Side-chain changes in a minibinder for a YgiT-type zinc finger protein

The starting design is a helical minibinder of 70 residues, modelled with its first and fourth helices against a YgiT-type zinc finger domain-containing protein from Eubacteriales.

Target sequence: MKIIKCLFCSKPTTLHNINVQKKIKGKVITLTGAPVYYCQPCNETFQAKETQEVFRYISDRGLDEKLILFNYDDMSKKLY

Starting design: NKKLLEELLKLLRKYYRERRSGRENEEIYSEIKEALARITGKKEEEYYYYYDDEEIIESAANVLLEAQLQ

Binder Leu9, Leu64 and Leu65 gather around target Leu7, while binder Arg13 and Tyr16 rest against its neighbour in the same loop, Phe8. Along helix 4, Glu58 forms a salt bridge with target Lys22, Asn62 hydrogen-bonds to target Gln52, and Glu66 lies against target Lys49. The binder's last residues meet target Lys2, Ile4 and Lys5.

All structures and outcomes here are computed, and none comes from a laboratory measurement. Each candidate is made from, and compared with, the template, meaning the best design so far.

1. Problem: What does Asn62→Thr do in binder helix 4? Solution: Predicted affinity rises, and this becomes the template. Threonine keeps the hydrogen bond and packing with target Gln52 and also reaches target Lys49, so its compact, branched shape may suit this target helix. Elsewhere, binder Tyr51 meets target Arg56, and binder Glu58 loses its salt bridge.

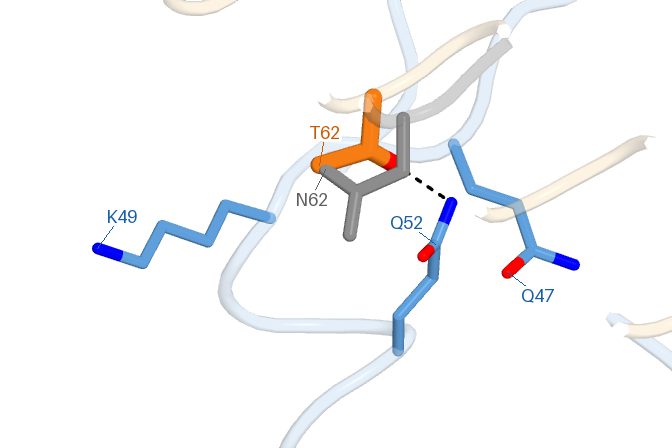
Asn62→Thr is shown with the old side chain gray, the new one orange, and target Gln47, Lys49 and Gln52 blue. These views use one predicted model apiece and draw its polar contacts as dashes; the text goes by what most predictions agree on, which may be fewer bonds.

2. Problem: How does Tyr51→Arg/Ser59→Thr/Leu65→Phe/Gln68→Asn fare, in a binder loop and helix 4? Solution: The predicted effect is strongly negative. The binder can no longer be placed reliably, so its new contacts are unknown. Leu65 sat against target Leu7 and Phe46, and Gln68 hydrogen-bonded to target Lys2 and Lys5. Disturbing either could matter, but no single change can be blamed.

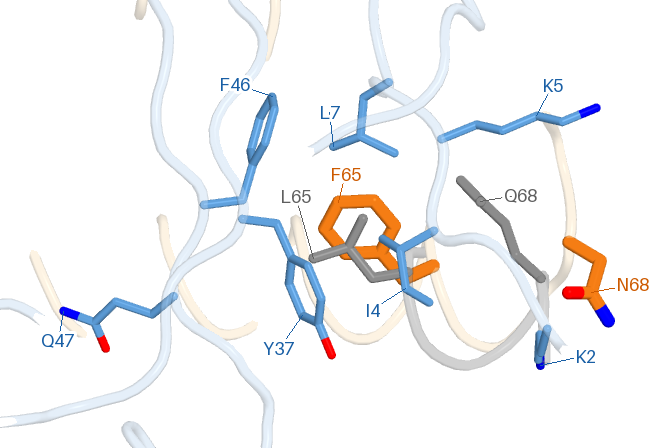
Leu65→Phe and Gln68→Asn appear with target residues including Lys2, Lys5, Leu7 and Phe46.

3. Problem: What follows from Glu66→Asn in helix 4? Solution: It is expected to hurt. Glutamate lies against target Lys49, whereas the shorter, neutral asparagine only grazes it, probably giving up both packing and charge attraction. Binder Glu55 also loses a salt bridge to target Lys22, although binder Arg20 gains a hydrogen bond to the backbone of target Cys42.

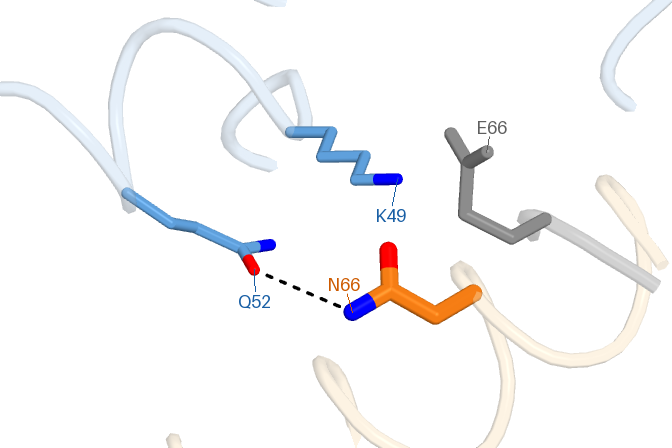
Glu66→Asn is shown beside target Lys49 and Gln52.

4. Problem: Does Arg13→Lys in helix 1 make a difference? Solution: It is predicted to be harmless, with no gain, so the template stays. Lysine still leans on target Phe8 but drops arginine's hydrogen bonds to the backbone of target Leu7 and Phe8, suggesting that those bonds add little.

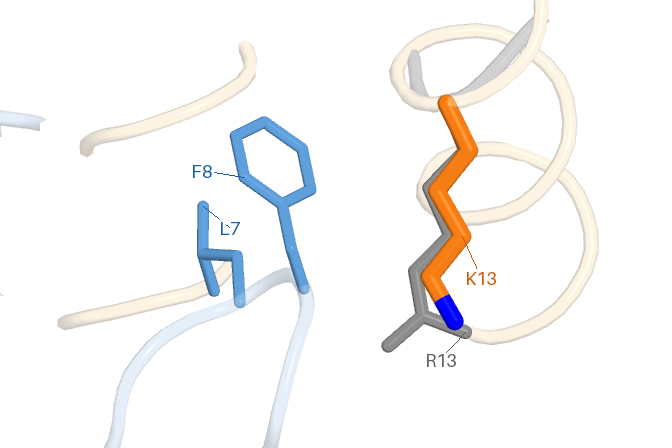
Arg13→Lys is drawn with target Leu7 and Phe8.

5. Problem: What about an aromatic ring in helix 4, Glu66→Trp? Solution: Predicted affinity falls. Tryptophan maintains contact with target Lys49, while binder Gln68 loses its backbone hydrogen bond to target Lys2. Since asparagine and tryptophan both remove a negative charge, this template may benefit from an acid near Lys49.

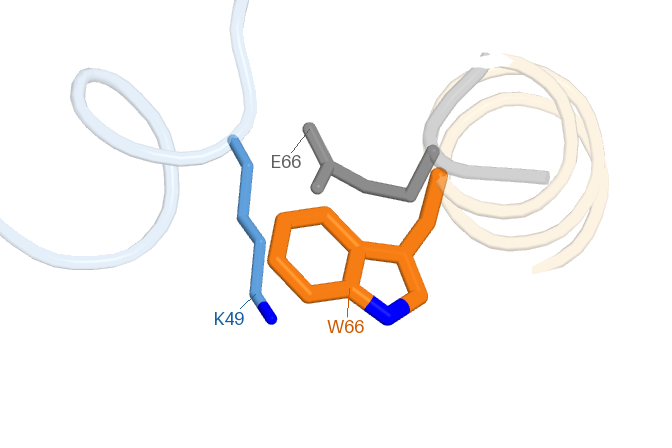
Glu66→Trp appears next to target Lys49.

6. Problem: How does Glu58→Gln in helix 4 compare? Solution: The predicted effect is neutral, and the change is not kept. The hydrogen bond to target Gln52 comes from this residue's backbone and survives the swap. Glutamine adds packing against target Gln47 and Gln52, and binder Asp52 pairs with target Lys22, without net benefit.

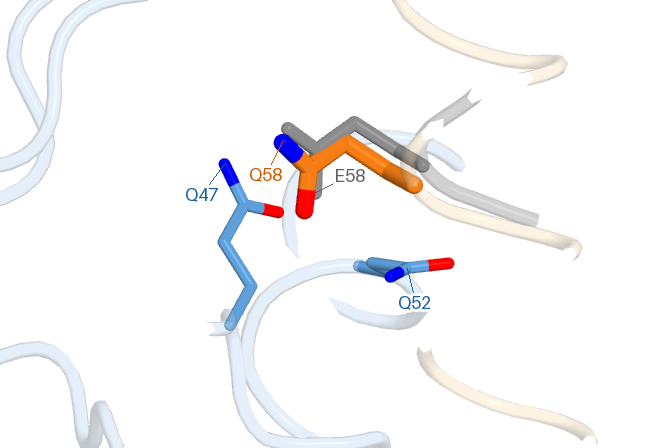
Glu58→Gln is shown with target Gln47 and Gln52.

7. Problem: What comes of Leu12→Phe/Glu58→Lys/Leu65→Gly/Leu69→Phe, across helices 1 and 4? Solution: Predicted affinity falls sharply, and no dependable arrangement of the complex emerges. Glycine removes the side chain that met target Leu7 and Phe46, and tends to destabilize helices. That is one plausible cause, but the other changes, including a bulkier residue where Leu69 touched target Lys2 and Ile4, may contribute.

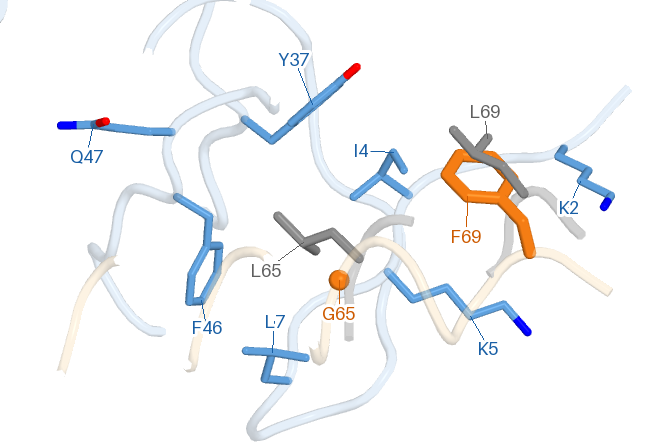
Leu65→Gly and Leu69→Phe appear with target residues including Lys2, Ile4, Leu7 and Phe46.

8. Problem: What is the effect of Thr62→Arg in helix 4? Solution: It is predicted to be harmful. Arginine still touches target Gln52 but lacks threonine's hydrogen bond to it and the contact with target Lys49, perhaps because a long, positive side chain sits poorly near that lysine. Target Lys22 switches its salt bridge from binder Glu55 to Glu58, and binder Tyr51 leaves target Arg56.

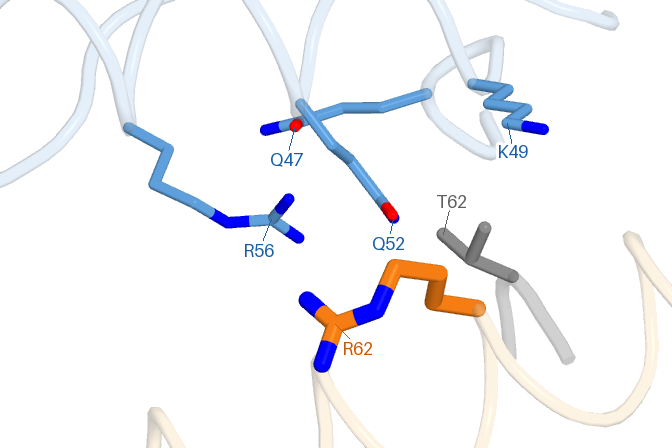
Thr62→Arg is drawn among target Gln47, Lys49, Gln52 and Arg56.

9. Problem: How does Asn25→Glu/Glu58→Gln/Ala61→Arg/Thr62→Asn fare, in a loop and helix 4? Solution: The combination is expected to hurt. Where Ala61 hardly reached target Leu7, arginine lies against target Leu7 and Phe46, forms a salt bridge with Glu44 and hydrogen-bonds to the Thr45 backbone. However, binder position 62 loses target Lys49, and position 58 loses its bond to target Gln52. Position 25 has no stable contact. The losses may outweigh the gains, but the effects cannot be separated.

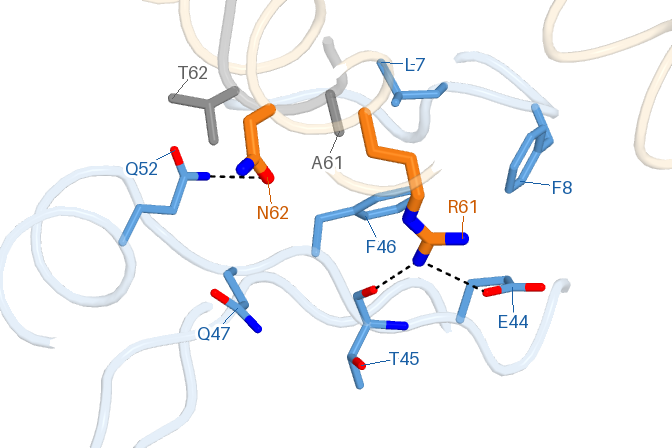
Ala61→Arg and Thr62→Asn are shown with target residues including Leu7, Glu44, Thr45, Phe46 and Gln52.

10. Problem: What does Leu65→Tyr do in helix 4? Solution: It is predicted to be very harmful. Leucine nestles against target Leu7 and Phe46, but with tyrosine the binder's placement becomes uncertain. This hydrophobic site probably cannot accommodate a large, rigid ring with a polar tip.

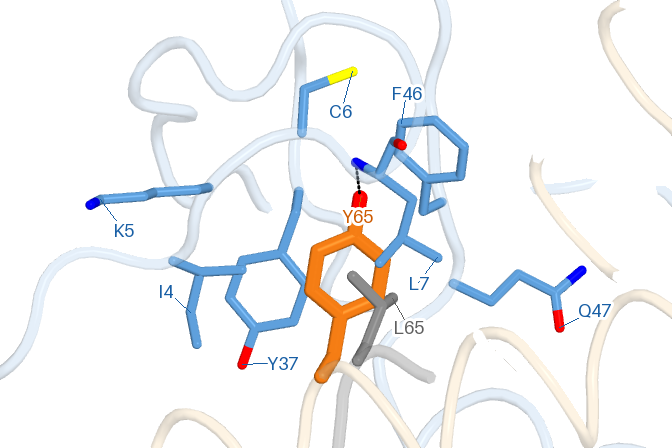
Leu65→Tyr appears with target residues including Ile4, Leu7, Tyr37 and Phe46.

11. Problem: What does Leu65→Ile do at the same position? Solution: The predicted effect is positive, and isoleucine enters the template. It retains target Leu7 and Phe46 and adds target Ile4 and Tyr37. The two side chains are equal in size, so branching closer to the backbone seems to fit this hydrophobic patch better.

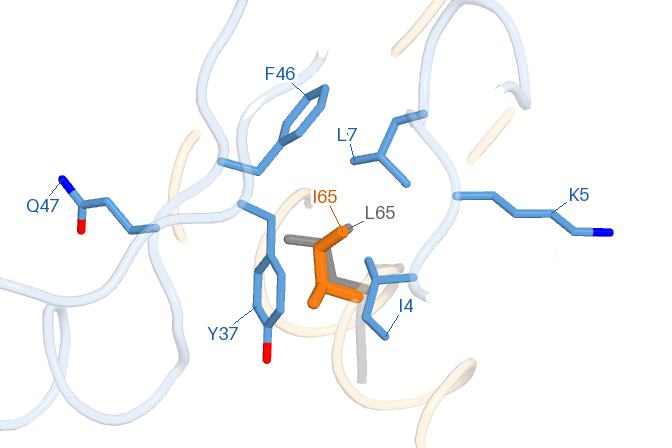
Leu65→Ile is drawn with target residues including Ile4, Leu7, Tyr37 and Phe46.

12. Problem: How does Arg13→Lys behave on this template? Solution: Predicted affinity holds level, and arginine stays. A hydrogen bond to the backbone of target Leu7 gives way to packing against target Phe8. Either long, basic side chain appears adequate beside this loop.

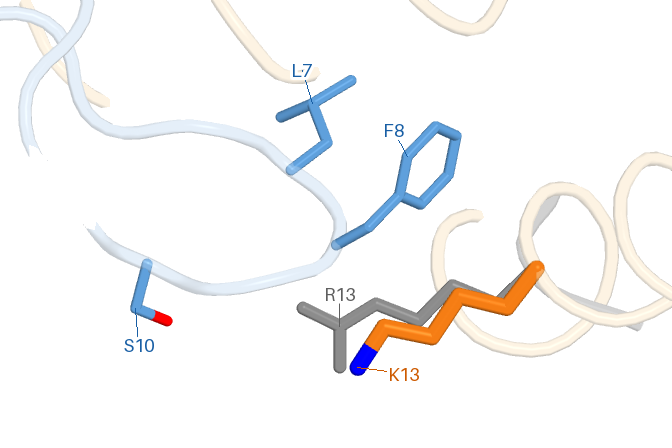
Arg13→Lys is shown near target Leu7, Phe8 and Ser10.

13. Problem: What follows from Tyr16→Arg in helix 1? Solution: It is predicted to be helpful and is carried forward. Tyrosine rested on target Phe8 alone. Arginine keeps that contact and extends to target Glu44, packing against it and forming a salt bridge, while binder Leu12 also settles on Phe8. Flexible reach, charge or both could account for the gain.

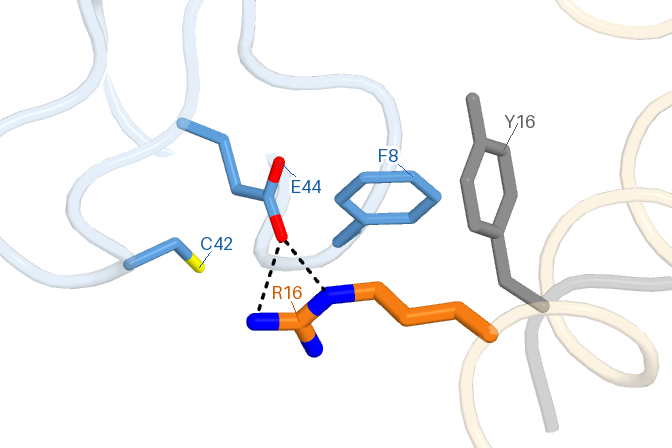
Tyr16→Arg appears with target Phe8, Cys42 and Glu44.

14. Problem: Does Ala35→Val in helix 2 make a difference? Solution: The predicted effect is neutral, so the template is unchanged. Neither residue has a lasting contact with the target. A salt bridge appears between binder Arg19 and target Glu44 but brings no evident advantage.

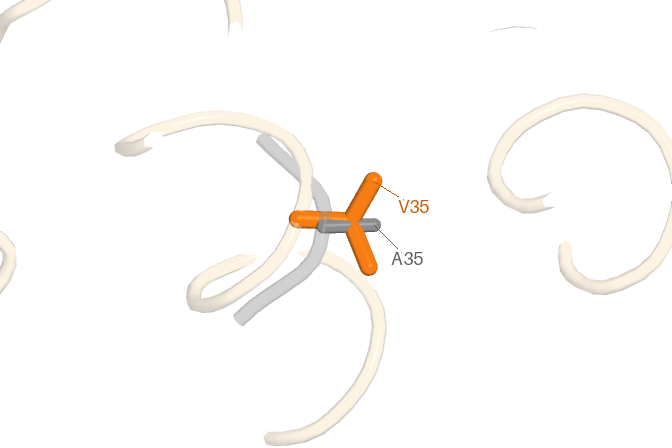
Ala35→Val is shown with no target residue near enough to draw.

15. Problem: What about Arg16→Met in helix 1? Solution: It is expected neither to help nor to hurt, and arginine remains. Methionine gives up the salt bridge but still lies against target Phe8 and Glu44 and adds Phe46, as nearby binder contacts rearrange. A long, flexible side chain may therefore matter more here than charge.

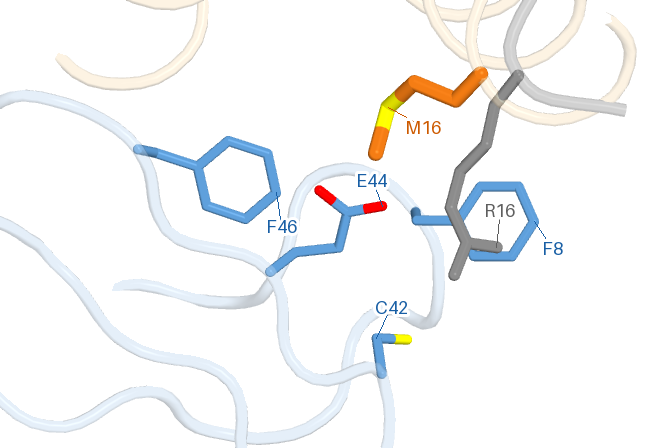
Arg16→Met is drawn with target Phe8, Cys42, Glu44 and Phe46.

16. Problem: How does Leu9→Ser in helix 1 compare? Solution: It is predicted to be harmless but is not adopted. Serine loses leucine's contact with target Leu7. Binder Leu12 takes up contact with Leu7, and binder Arg16 engages target Cys42, which may compensate.

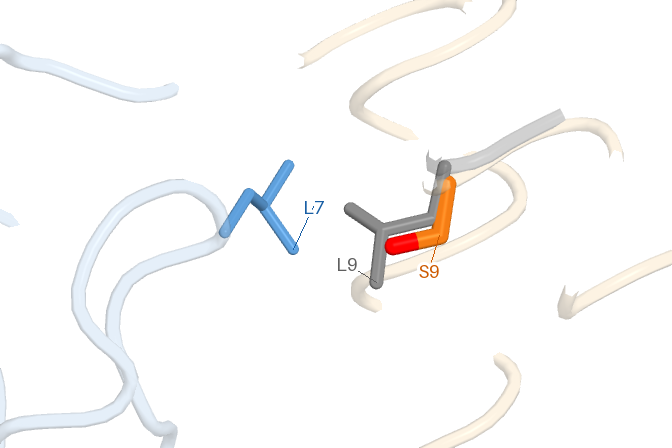
Leu9→Ser appears beside target Leu7.

17. Problem: What comes of Thr40→Ala/Ala61→Arg/Thr62→Asn/Glu66→Asn, across helices 2 and 4? Solution: Predicted affinity rises, and all four changes join the template. Unlike alanine, Arg61 packs against target Leu7 and Phe46, pairs with Glu44 and bonds to the Thr45 backbone. Asn62 loses target Lys49 and the hydrogen bond to target Gln52, but Asn66 now bonds to Gln52 while still touching Lys49. Position 40 has no stable contact, and binder Glu58 replaces Glu55 at target Lys22. Arg61, Asn62 and Asn66 each occurred in poorer candidates, so the benefit probably depends on context, and no one change earns the credit.

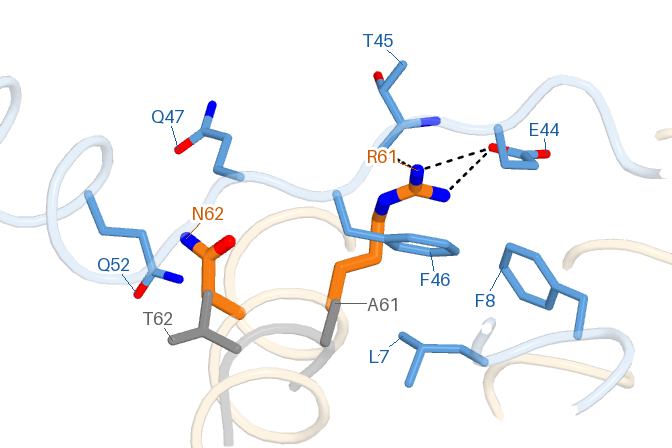
Ala61→Arg and Thr62→Asn are drawn with target residues including Leu7, Glu44, Thr45, Phe46 and Gln52.

18. Problem: What is the effect of Glu58→Leu in helix 4? Solution: Predicted affinity is about the same, and glutamate stays. Leucine preserves the packing against target Lys22 without the salt bridge, suggesting that this charge pair is dispensable.

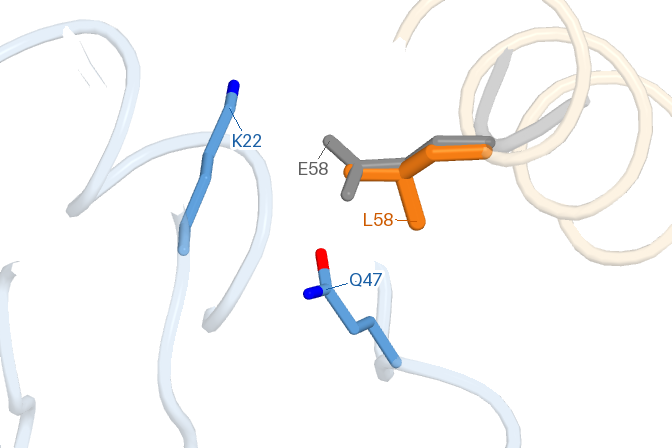
Glu58→Leu is shown with target Lys22 and Gln47.

The best design overall is candidate 17, which differs from the start by Tyr16→Arg/Thr40→Ala/Ala61→Arg/Leu65→Ile/Glu66→Asn. Its interface is modelled with confidence, and it is predicted to bind far better than the starting design.

Final sequence: NKKLLEELLKLLRKYRRERRSGRENEEIYSEIKEALARIAGKKEEEYYYYYDDEEIIESARNVLINAQLQ

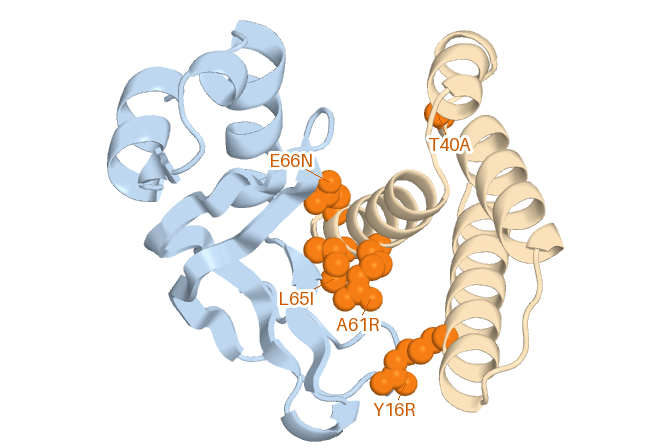
The whole final complex shows the target in pale blue, the binder in pale orange, and side chains that differ from the start as orange spheres.

The predictions favor a binder that covers the hydrophobic surface around target Leu7, Phe8, Tyr37 and Phe46. Binder position 65 does best with a medium-sized aliphatic side chain, isoleucine ahead of leucine. Position 16 favors a long, flexible one, arginine or methionine, spanning target Phe8 and Glu44. Arginine at 61 can link the hydrophobic surface to Glu44, though its own contribution is not isolated. Facing target Lys49 and Gln52, the favored binder pairs are Thr62 with Glu66 or, alongside Arg61, Asn62 with Asn66.

Binder positions 9, 13, 35 and 58 tolerate the single changes tried. The predictions argue against tyrosine at 65, arginine at 62, and tryptophan or an unaccompanied change to asparagine at 66. Phenylalanine and glycine at 65 are also suspect, though each appears only together with other changes.